# Substitutions in a minibinder against an EthD domain protein

The target is an EthD domain-containing protein from Flavobacteriaceae. Its site is a largely helical surface, rich in alanine and other nonpolar residues, bordered by a loop and a strand.

Target sequence: MIKLTVLYPNNADVKFDKEYYTKQHSQLLSELLGDAIVASDVNFGLTGATPYIAAPYVVIANLTFASLDSFEKSFGANAAAILADLPNFTNAQPLVQISEVV

Starting design, 85 residues: STEDPNASPEEKAQRHKDLMGMIQDFLDFFQLVMKVKKNGKKGFKKGIAKLKKAIKIFRKKYVDKGAVFADYFYNAMKKILKKAQ

A model of the two together, with the target as the first chain:
């Protein structure tokens, strides 16, 4: 299995609309990728390694696909539309990682 | 699409590399869009020129070379530029 991880950095200037993300953006992802998504989760940052340290990421989102080919066919065709929605909920530039799930 | 049955392992690797590069370049493009919005009227013309330059570089790097899915990204960038003006 292949996992797409999107990490939204936390900093003093970050804005992130959690309600828009969980409703409108989530609906967009379901509409465009739903057939290909094996599993998904969204994580809102609480703290870093101690309660005195801000979480390094305000949001971490994971999408799991059956294979790299499935990821490329589904996300590749829809990535432009999905990424175009980012300004509607955040000013962050996310980090993107593709990982093999073992 | 990565479904070309004649694609070699090297061609498939290049298609993946291009897709991840296009995703990253599109994210960088949004960083520029956010800077234009933050700066408002000050530097607006310079900001728009930077967006146009990024789109031209993207076209040369991916669209002109026939990268899979490049047209989706390119068309989205053009729409975003039009809305920013």
């Amino acid at each position: 299995m292949i996992k797409l991880t999107v990490l939204y950095p936390n900093n003093a200037d970050v804005k992130f609309d959690k309600e828009y993300y969980t409703k409108q953006h989530s609906q967009l992802l379901s509409e465009l990728l739903g057939d290909a998504i094996v599993a998904s989760d969204v994580n809102f940052g609480l703290t870093g390694a101690t309660p005195y340290i801000a979480a390094p990421y305000v949001v971490i989102a994971n999408l799991t696909f059956a294979s790299l080919d499935s990821f490329e066919k589904s996300f590749g065709a829809n990535a432009a539309a999905i990424l175009a929605d980012l300004p509607n909920f955040t000013n962050a530039q996310p980090l993107v990682q593709i990982s093999e799930v073992v | 699409s990565t479904e070309d049955p004649n694609a070699s392992p090297e061609e498939k690797a290049q298609r993946h590399k291009d897709l991840m590069g296009m995703i990253q370049d599109f994210l960088d493009f949004f960083q520029l869009v956010m800077k234009v919005k933050k700066n408002g009227k000050k530097g607006f013309k310079k900001g728009i020129a930077k967006l146009k330059k990024a789109i031209k570089i993207f076209r040369k790097k991916y669209v002109d070379k026939g990268a899979v899915f490049a047209d989706y990204f390119y068309n989205a960038m053009k729409k975003i530029l039009k809305k920013a003006q």

All structures and binding outcomes here are computed, and none has been measured. Binder helix 1 runs along the site from target Leu68 and Glu72, past Leu83, to Asn91 and Gln93. Binder helix 3 and the loop before it cover the target from Gly76 to Ala80. Every substitution is in the binder, and each trial is compared with the working design, the best variant so far.

## Helix 1 and its surroundings

Trial 1 combines L19H, F26W and M34F in helix 1. Binder Leu19 rests against target Glu72 and Gly76, Phe26 against target Ala80 and Leu83, and Met34 against target Pro87 and Asn91. Compared with the starting design, the variant's predicted binding is judged far worse. It cannot be placed reliably on the target. Two larger side chains and a more polar one may spoil the fit, but their effects cannot be separated.

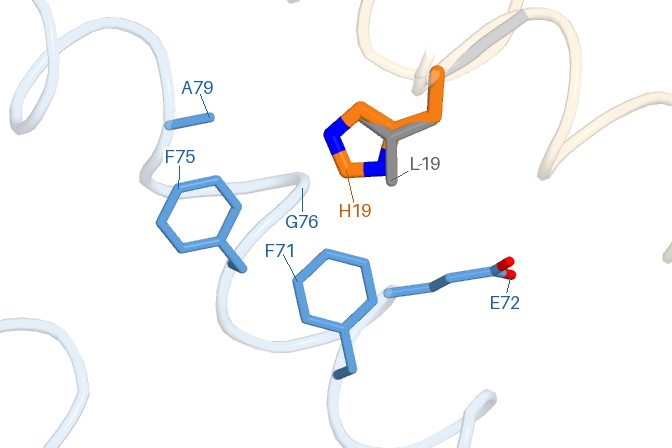
L19H, with the variant laid onto the earlier pose, showing the old side chain in gray, the new in orange, and target Phe71, Glu72, Phe75, Gly76 and Ala79 in blue. Only one of the repeated predictions is pictured each time, with dashes for its possible hydrogen bonds; a bond that most other predictions lack is treated as absent in the text.

Trial 2 makes T2R in the binder's N-terminal loop, where Thr2 only grazes target Asp69 and Lys73. The prediction is no change in binding. Arg2 finds no lasting partner, which probably explains why its charge adds nothing. The starting design is kept.

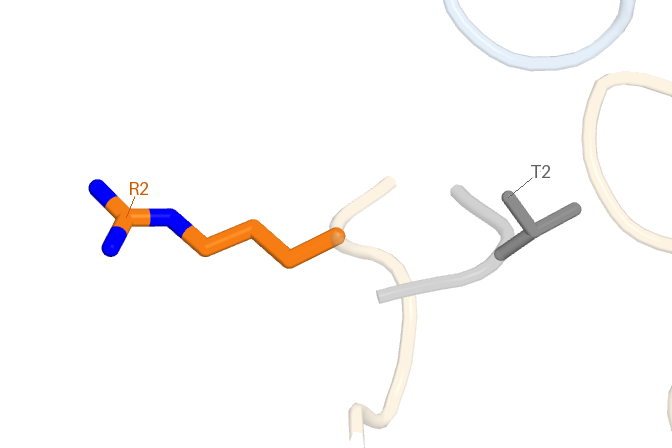
T2R, with the old binder laid onto the new pose and no target residue near enough to draw.

Trial 3 makes A76E in helix 3, where binder Ala76 lightly brushes target Ala80. The variant's predicted affinity increases. Glu76 lies against target Ala84, so the benefit may come from the reach of the longer side chain, as no salt bridge to the target appears. A76E is carried forward.

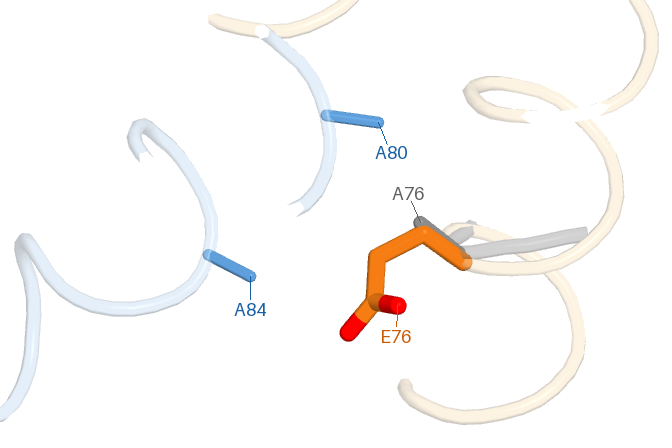
A76E with target Ala80 and Ala84.

Trial 4 makes V36I in helix 1, where binder Val36 has no persistent contact with the target. Modelled in the complex, the variant seems no different as a binder. Ile36 also stays out of the interface, presumably leaving its extra carbon nothing to contribute, and valine is kept.

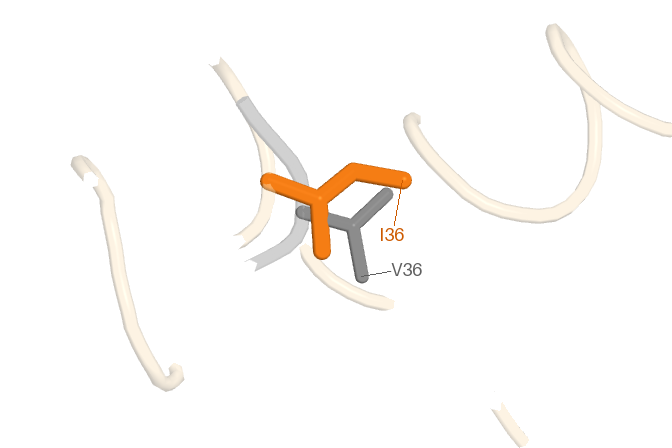
V36I, with no target residue near enough to draw.

Trial 5 makes L27S in helix 1, where binder Leu27 sits against target Leu83 and Pro94. The substitution makes for a far worse predicted binder and is dropped. No dependable bound arrangement emerges, suggesting that this particular working design relies on a nonpolar contact that small, polar serine cannot supply.

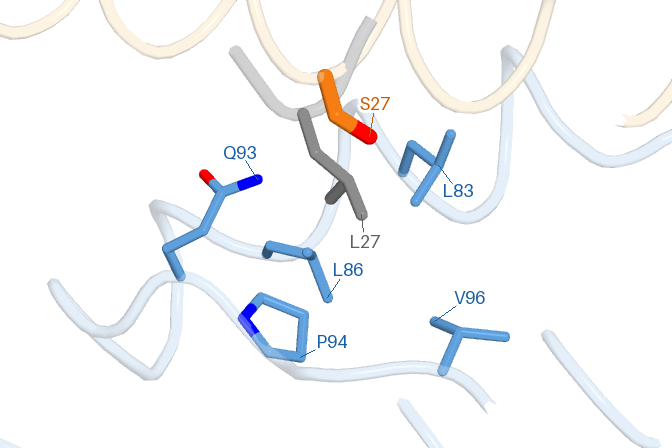
L27S with target Leu83, Leu86, Gln93, Pro94 and Val96.

## Along the target's helical face

Trial 6 combines D28L, F69L and Y72F. Binder Asp28, in helix 1, hydrogen-bonds to target Gln93. The binder's loop residue Phe69 covers target Glu72, Gly76 and Ala77, and its Tyr72, in helix 3, meets target Ala77. Against the working design, computed binding is judged far worse, and the set is discarded. The complex is too uncertain for new contacts to be read. Loss of the hydrogen bond or of the loop's ring could contribute, but no substitution is isolated.

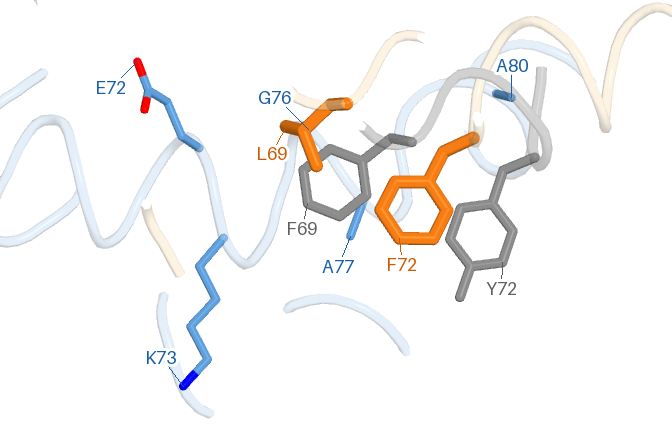
F69L and Y72F with target Glu72, Lys73, Gly76, Ala77 and Ala80.

Trial 7 makes F30Q in helix 1, where binder Phe30 contacts target Leu83, Ala84 and Pro87. The prediction is a far better binder. Gln30 still touches target Pro87 and forms a hydrogen bond to the backbone of target Leu83. Binder Leu19 also gains contact with target Phe71, and binder Phe26 with target Ala84. A slimmer side chain that can satisfy a backbone polar group may let the helix seat more closely than the ring allows. F30Q is carried forward.

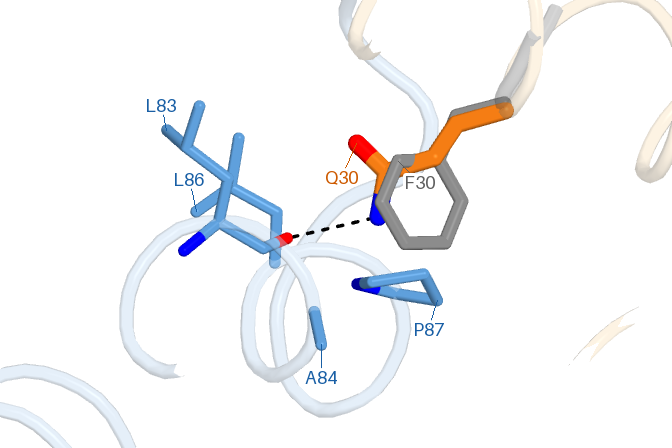
F30Q with target Leu83, Ala84, Leu86 and Pro87.

Trial 8 combines E3F, L19I and M34L. In the working design, binder Glu3, in the N-terminal loop, lies near the like charge of target Asp69. Binder Leu19 touches target Phe71, Glu72 and Gly76, and binder Met34 touches target Asn91. The variant's computed affinity increases, and all three substitutions are retained.

Phe3 lies across target Asp69, Glu72 and Lys73, Ile19 touches only target Glu72, and Leu34 stays on target Asn91. Binder Lys12 and Arg15 gain salt bridges to target Asp69, and binder Ile23 reaches target Ala79, although binder Gln30 loses target Pro87. Replacing charge repulsion with packing and ion pairs is a plausible reason, but the credit belongs to the set.

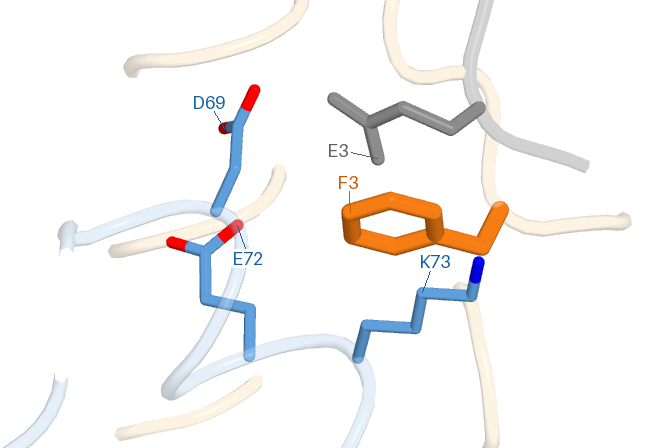
E3F with target Asp69, Glu72 and Lys73.

Trial 9 combines K12H, F69L and F73Y. Binder Lys12, in helix 1, pairs with target Asp69. Binder Phe69 covers target Gly76 and Ala77, and binder Phe73, in helix 3, covers target Ala79 and Ala80. The modelled variant appears to be a much weaker binder and is rejected.

His12 loses the salt bridge, Leu69 keeps the same neighbours, and Tyr73 hydrogen-bonds to the backbone of target Gly76 while retaining target Ala79 but not Ala80. Contacts shift elsewhere too, with binder Ile23 leaving target Leu83 and binder Leu34 gaining target Pro87. The lost ion pair and altered packing may both matter. F69L also features in trial 6, but is never tested alone.

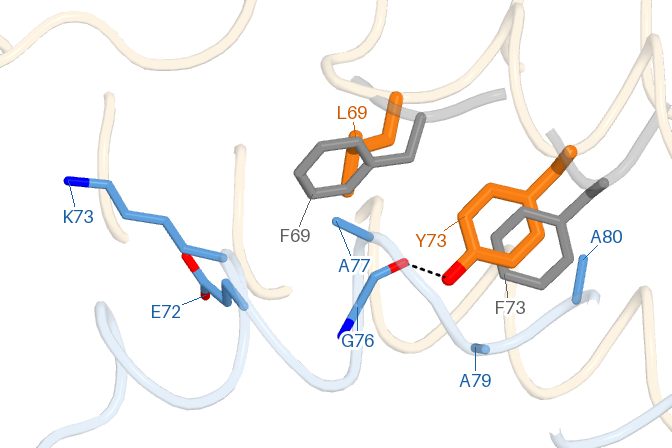
F69L and F73Y with target Glu72, Lys73, Gly76, Ala77, Ala79 and Ala80.

## The rim of the interface

Trial 10 makes D28M, replacing the binder aspartate that hydrogen-bonds to target Gln93. This makes for an essentially unchanged binder in the prediction. Met28 only skims target Gln93, which suggests that the hydrogen bond is worth little here, perhaps because water can replace it. Asp28 stays.

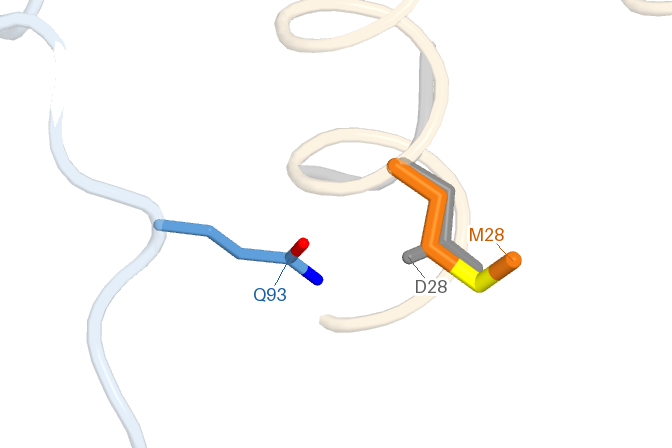
D28M with target Gln93.

Trial 11 makes H16T in helix 1, where binder His16 touches target Leu68 and Ile98 and hydrogen-bonds to target Glu72. Set beside the working design, the variant is judged equivalent in predicted binding. Thr16 keeps the hydrogen bond and gives up the packing, so those nonpolar contacts seem dispensable. His16 is retained.

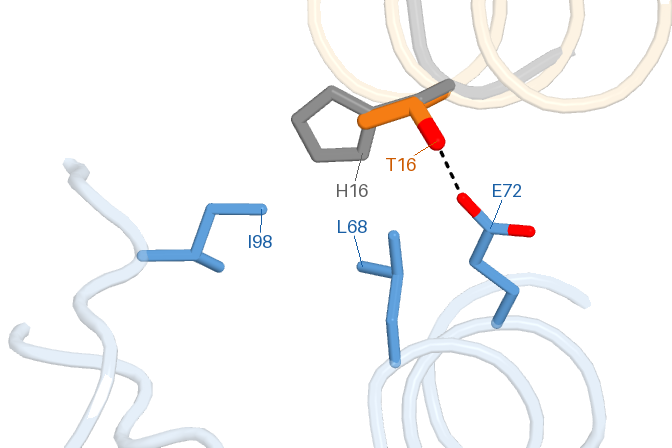
H16T with target Leu68, Glu72 and Ile98.

Trial 12 makes F69Y, adding a hydroxyl to the binder ring that lies over target Gly76 and Ala77. No change in binding is predicted. Tyr69 preserves both contacts, touches target Glu72 and hydrogen-bonds to its backbone. The new bond may only repay the cost of removing water from the hydroxyl. Phe69 remains.

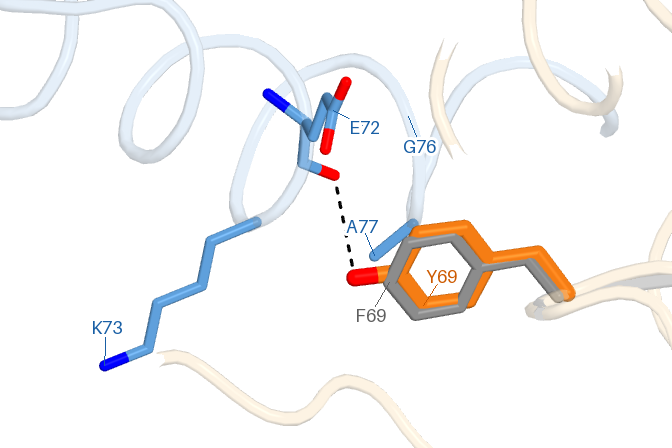
F69Y with target Glu72, Lys73, Gly76 and Ala77.

Trial 13 makes Y72T, where binder Tyr72 leans on target Ala77. The variant's expected affinity is maintained. Thr72 makes only glancing contact with target Ala77 and Ala80, implying that the large ring contributes little. The working design is unchanged.

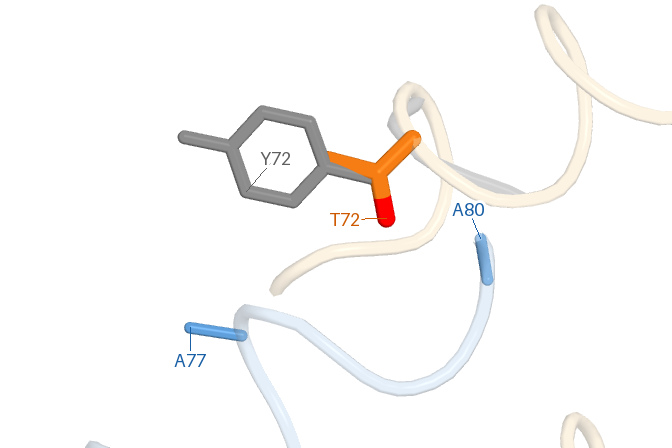
Y72T with target Ala77 and Ala80.

## The nonpolar face of helix 1 and its neighbours

Trial 14 makes L27Y, replacing the binder leucine that contacts target Leu83 and Pro94. In the modelled complex, the variant is seemingly a far weaker binder, and it is set aside. Tyr27 touches target Gln93 and Pro94 but not Leu83. Binder Asp28 loses its bond to target Gln93 and binder Leu34 leaves target Asn91, although some contacts form elsewhere. The bulky ring probably displaces this part of the helix from the target's loop.

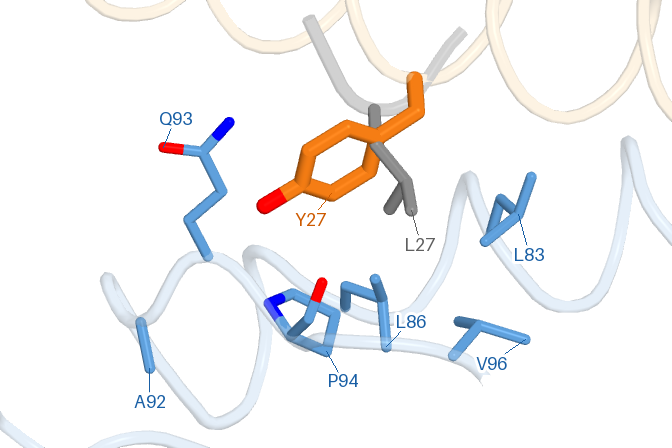
L27Y with target Leu83, Leu86, Ala92, Gln93, Pro94 and Val96.

Trial 15 combines I23L, F26L and E76Q. Binder Ile23 contacts target Phe75, Ala79 and Leu83, binder Phe26 contacts target Leu83 and Ala84, and binder Glu76 meets target Ala84. Together the substitutions make for a worse predicted binder and are not kept. Leu23 trades target Ala79 for Val96, Leu26 trades target Ala84 for Ala80, and Gln76 adds target Ala80. These contacts do not explain the decline or single out a cause.

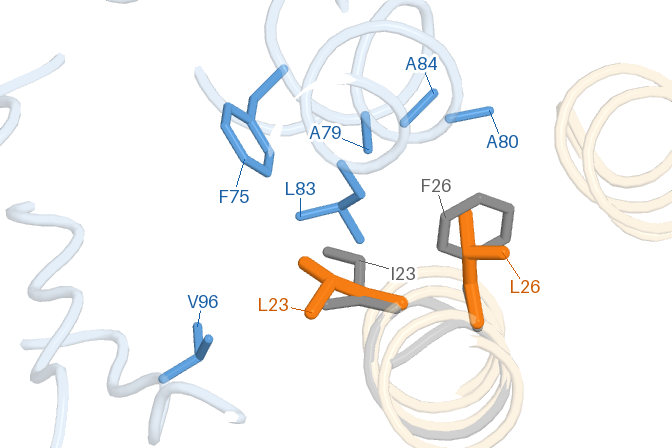
I23L and F26L with target Phe75, Ala79, Ala80, Leu83, Ala84 and Val96.

Trial 16 makes M20W, where binder Met20 lies against target Phe71 and Ile98. Relative to the working design, predicted binding is judged worse. Trp20 keeps both partners and also reaches target Leu4 and Val96. Wider contact need not mean a better fit, and the rigid ring may be harder to accommodate than flexible methionine, which is kept.

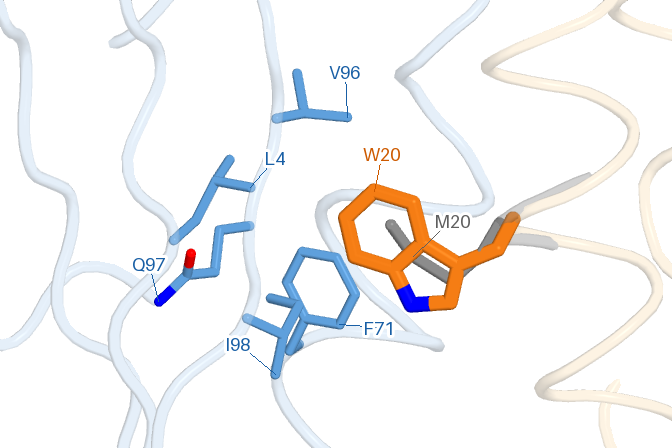
M20W with target Leu4, Phe71, Val96, Gln97 and Ile98.

Trial 17 makes L27S in the current working design, where binder Leu27 still contacts target Leu83 and Pro94. The prediction is no appreciable change in binding, unlike the large loss in trial 5. Ser27 hydrogen-bonds to target Gln93, binder Gln30 gains packing against target Leu83, and binder Phe26 loses target Ala84. The substitutions adopted since trial 5 may support the interface well enough to make the leucine dispensable. L27S is not carried forward.

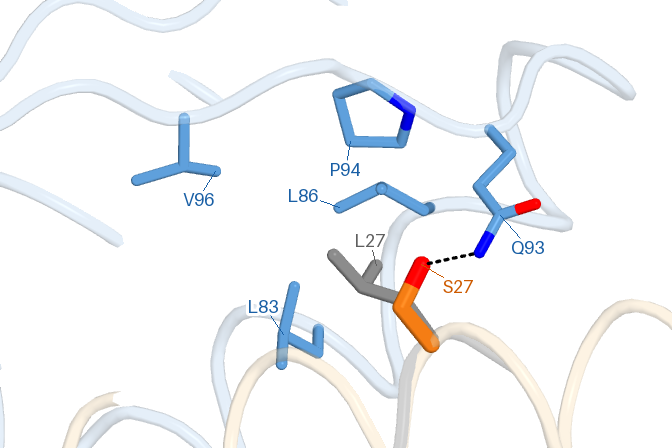
L27S with target Leu83, Leu86, Gln93, Pro94 and Val96.

Trial 18 makes H16R, replacing the binder histidine that touches target Leu68 and Ile98 and bonds to target Glu72. Predicted affinity is maintained. Arg16 keeps only target Leu68, forming no salt bridge with target Glu72, while binder Phe69 gains target Lys73. Together with H16T, this suggests a tolerant position. His16 stays.

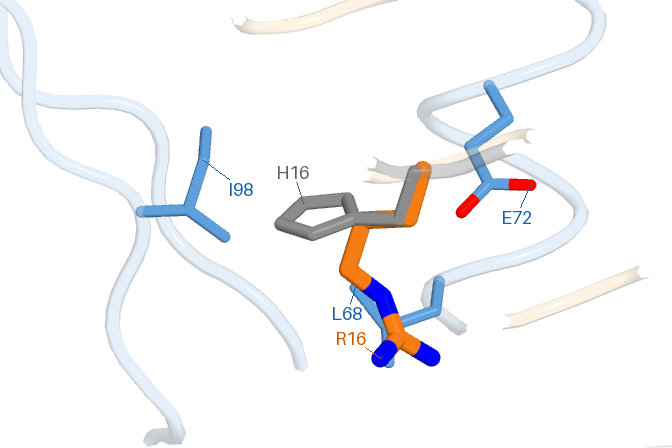
H16R with target Leu68, Glu72 and Ile98.

## The whole interface

The best design comes from trial 8 and carries E3F, L19I, F30Q, M34L and A76E. It is predicted to bind far better than the starting design, and its interface is modelled with confidence.

Final design: STFDPNASPEEKAQRHKDIMGMIQDFLDFQQLVLKVKKNGKKGFKKGIAKLKKAIKIFRKKYVDKGAVFADYFYNEMKKILKKAQ

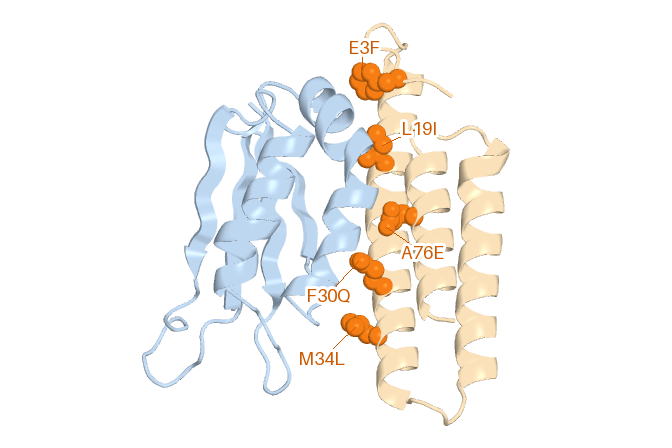
The final complex, with the target in pale blue, the binder in pale orange and the side chains that differ from the start as orange spheres.

The predictions favor a nonpolar stripe on binder helix 1, formed by Met20, Ile23, Phe26 and Leu27, over target Phe71, Phe75, Leu83, Pro94 and Ile98. Beside it, binder position 30 does much better with a glutamine that bonds to the target backbone than with phenylalanine, and position 76 does better with a glutamate reaching target Ala84 than with alanine. Binder Phe69 and Phe73 cover the small residues from target Gly76 to Ala80, and tyrosine serves equally at binder position 69. Near target Asp69, the favored arrangement has binder Phe3 in place of an acid, with Lys12 and Arg15 supplying positive charge, though this evidence comes from combined substitutions.

Binder positions 2, 16, 28, 36 and 72 accept the single substitutions tried without predicted gain. The predictions argue against bulky rings at binder positions 20 and 27, and against shrinking position 27 to serine unless the rest of the interface can compensate.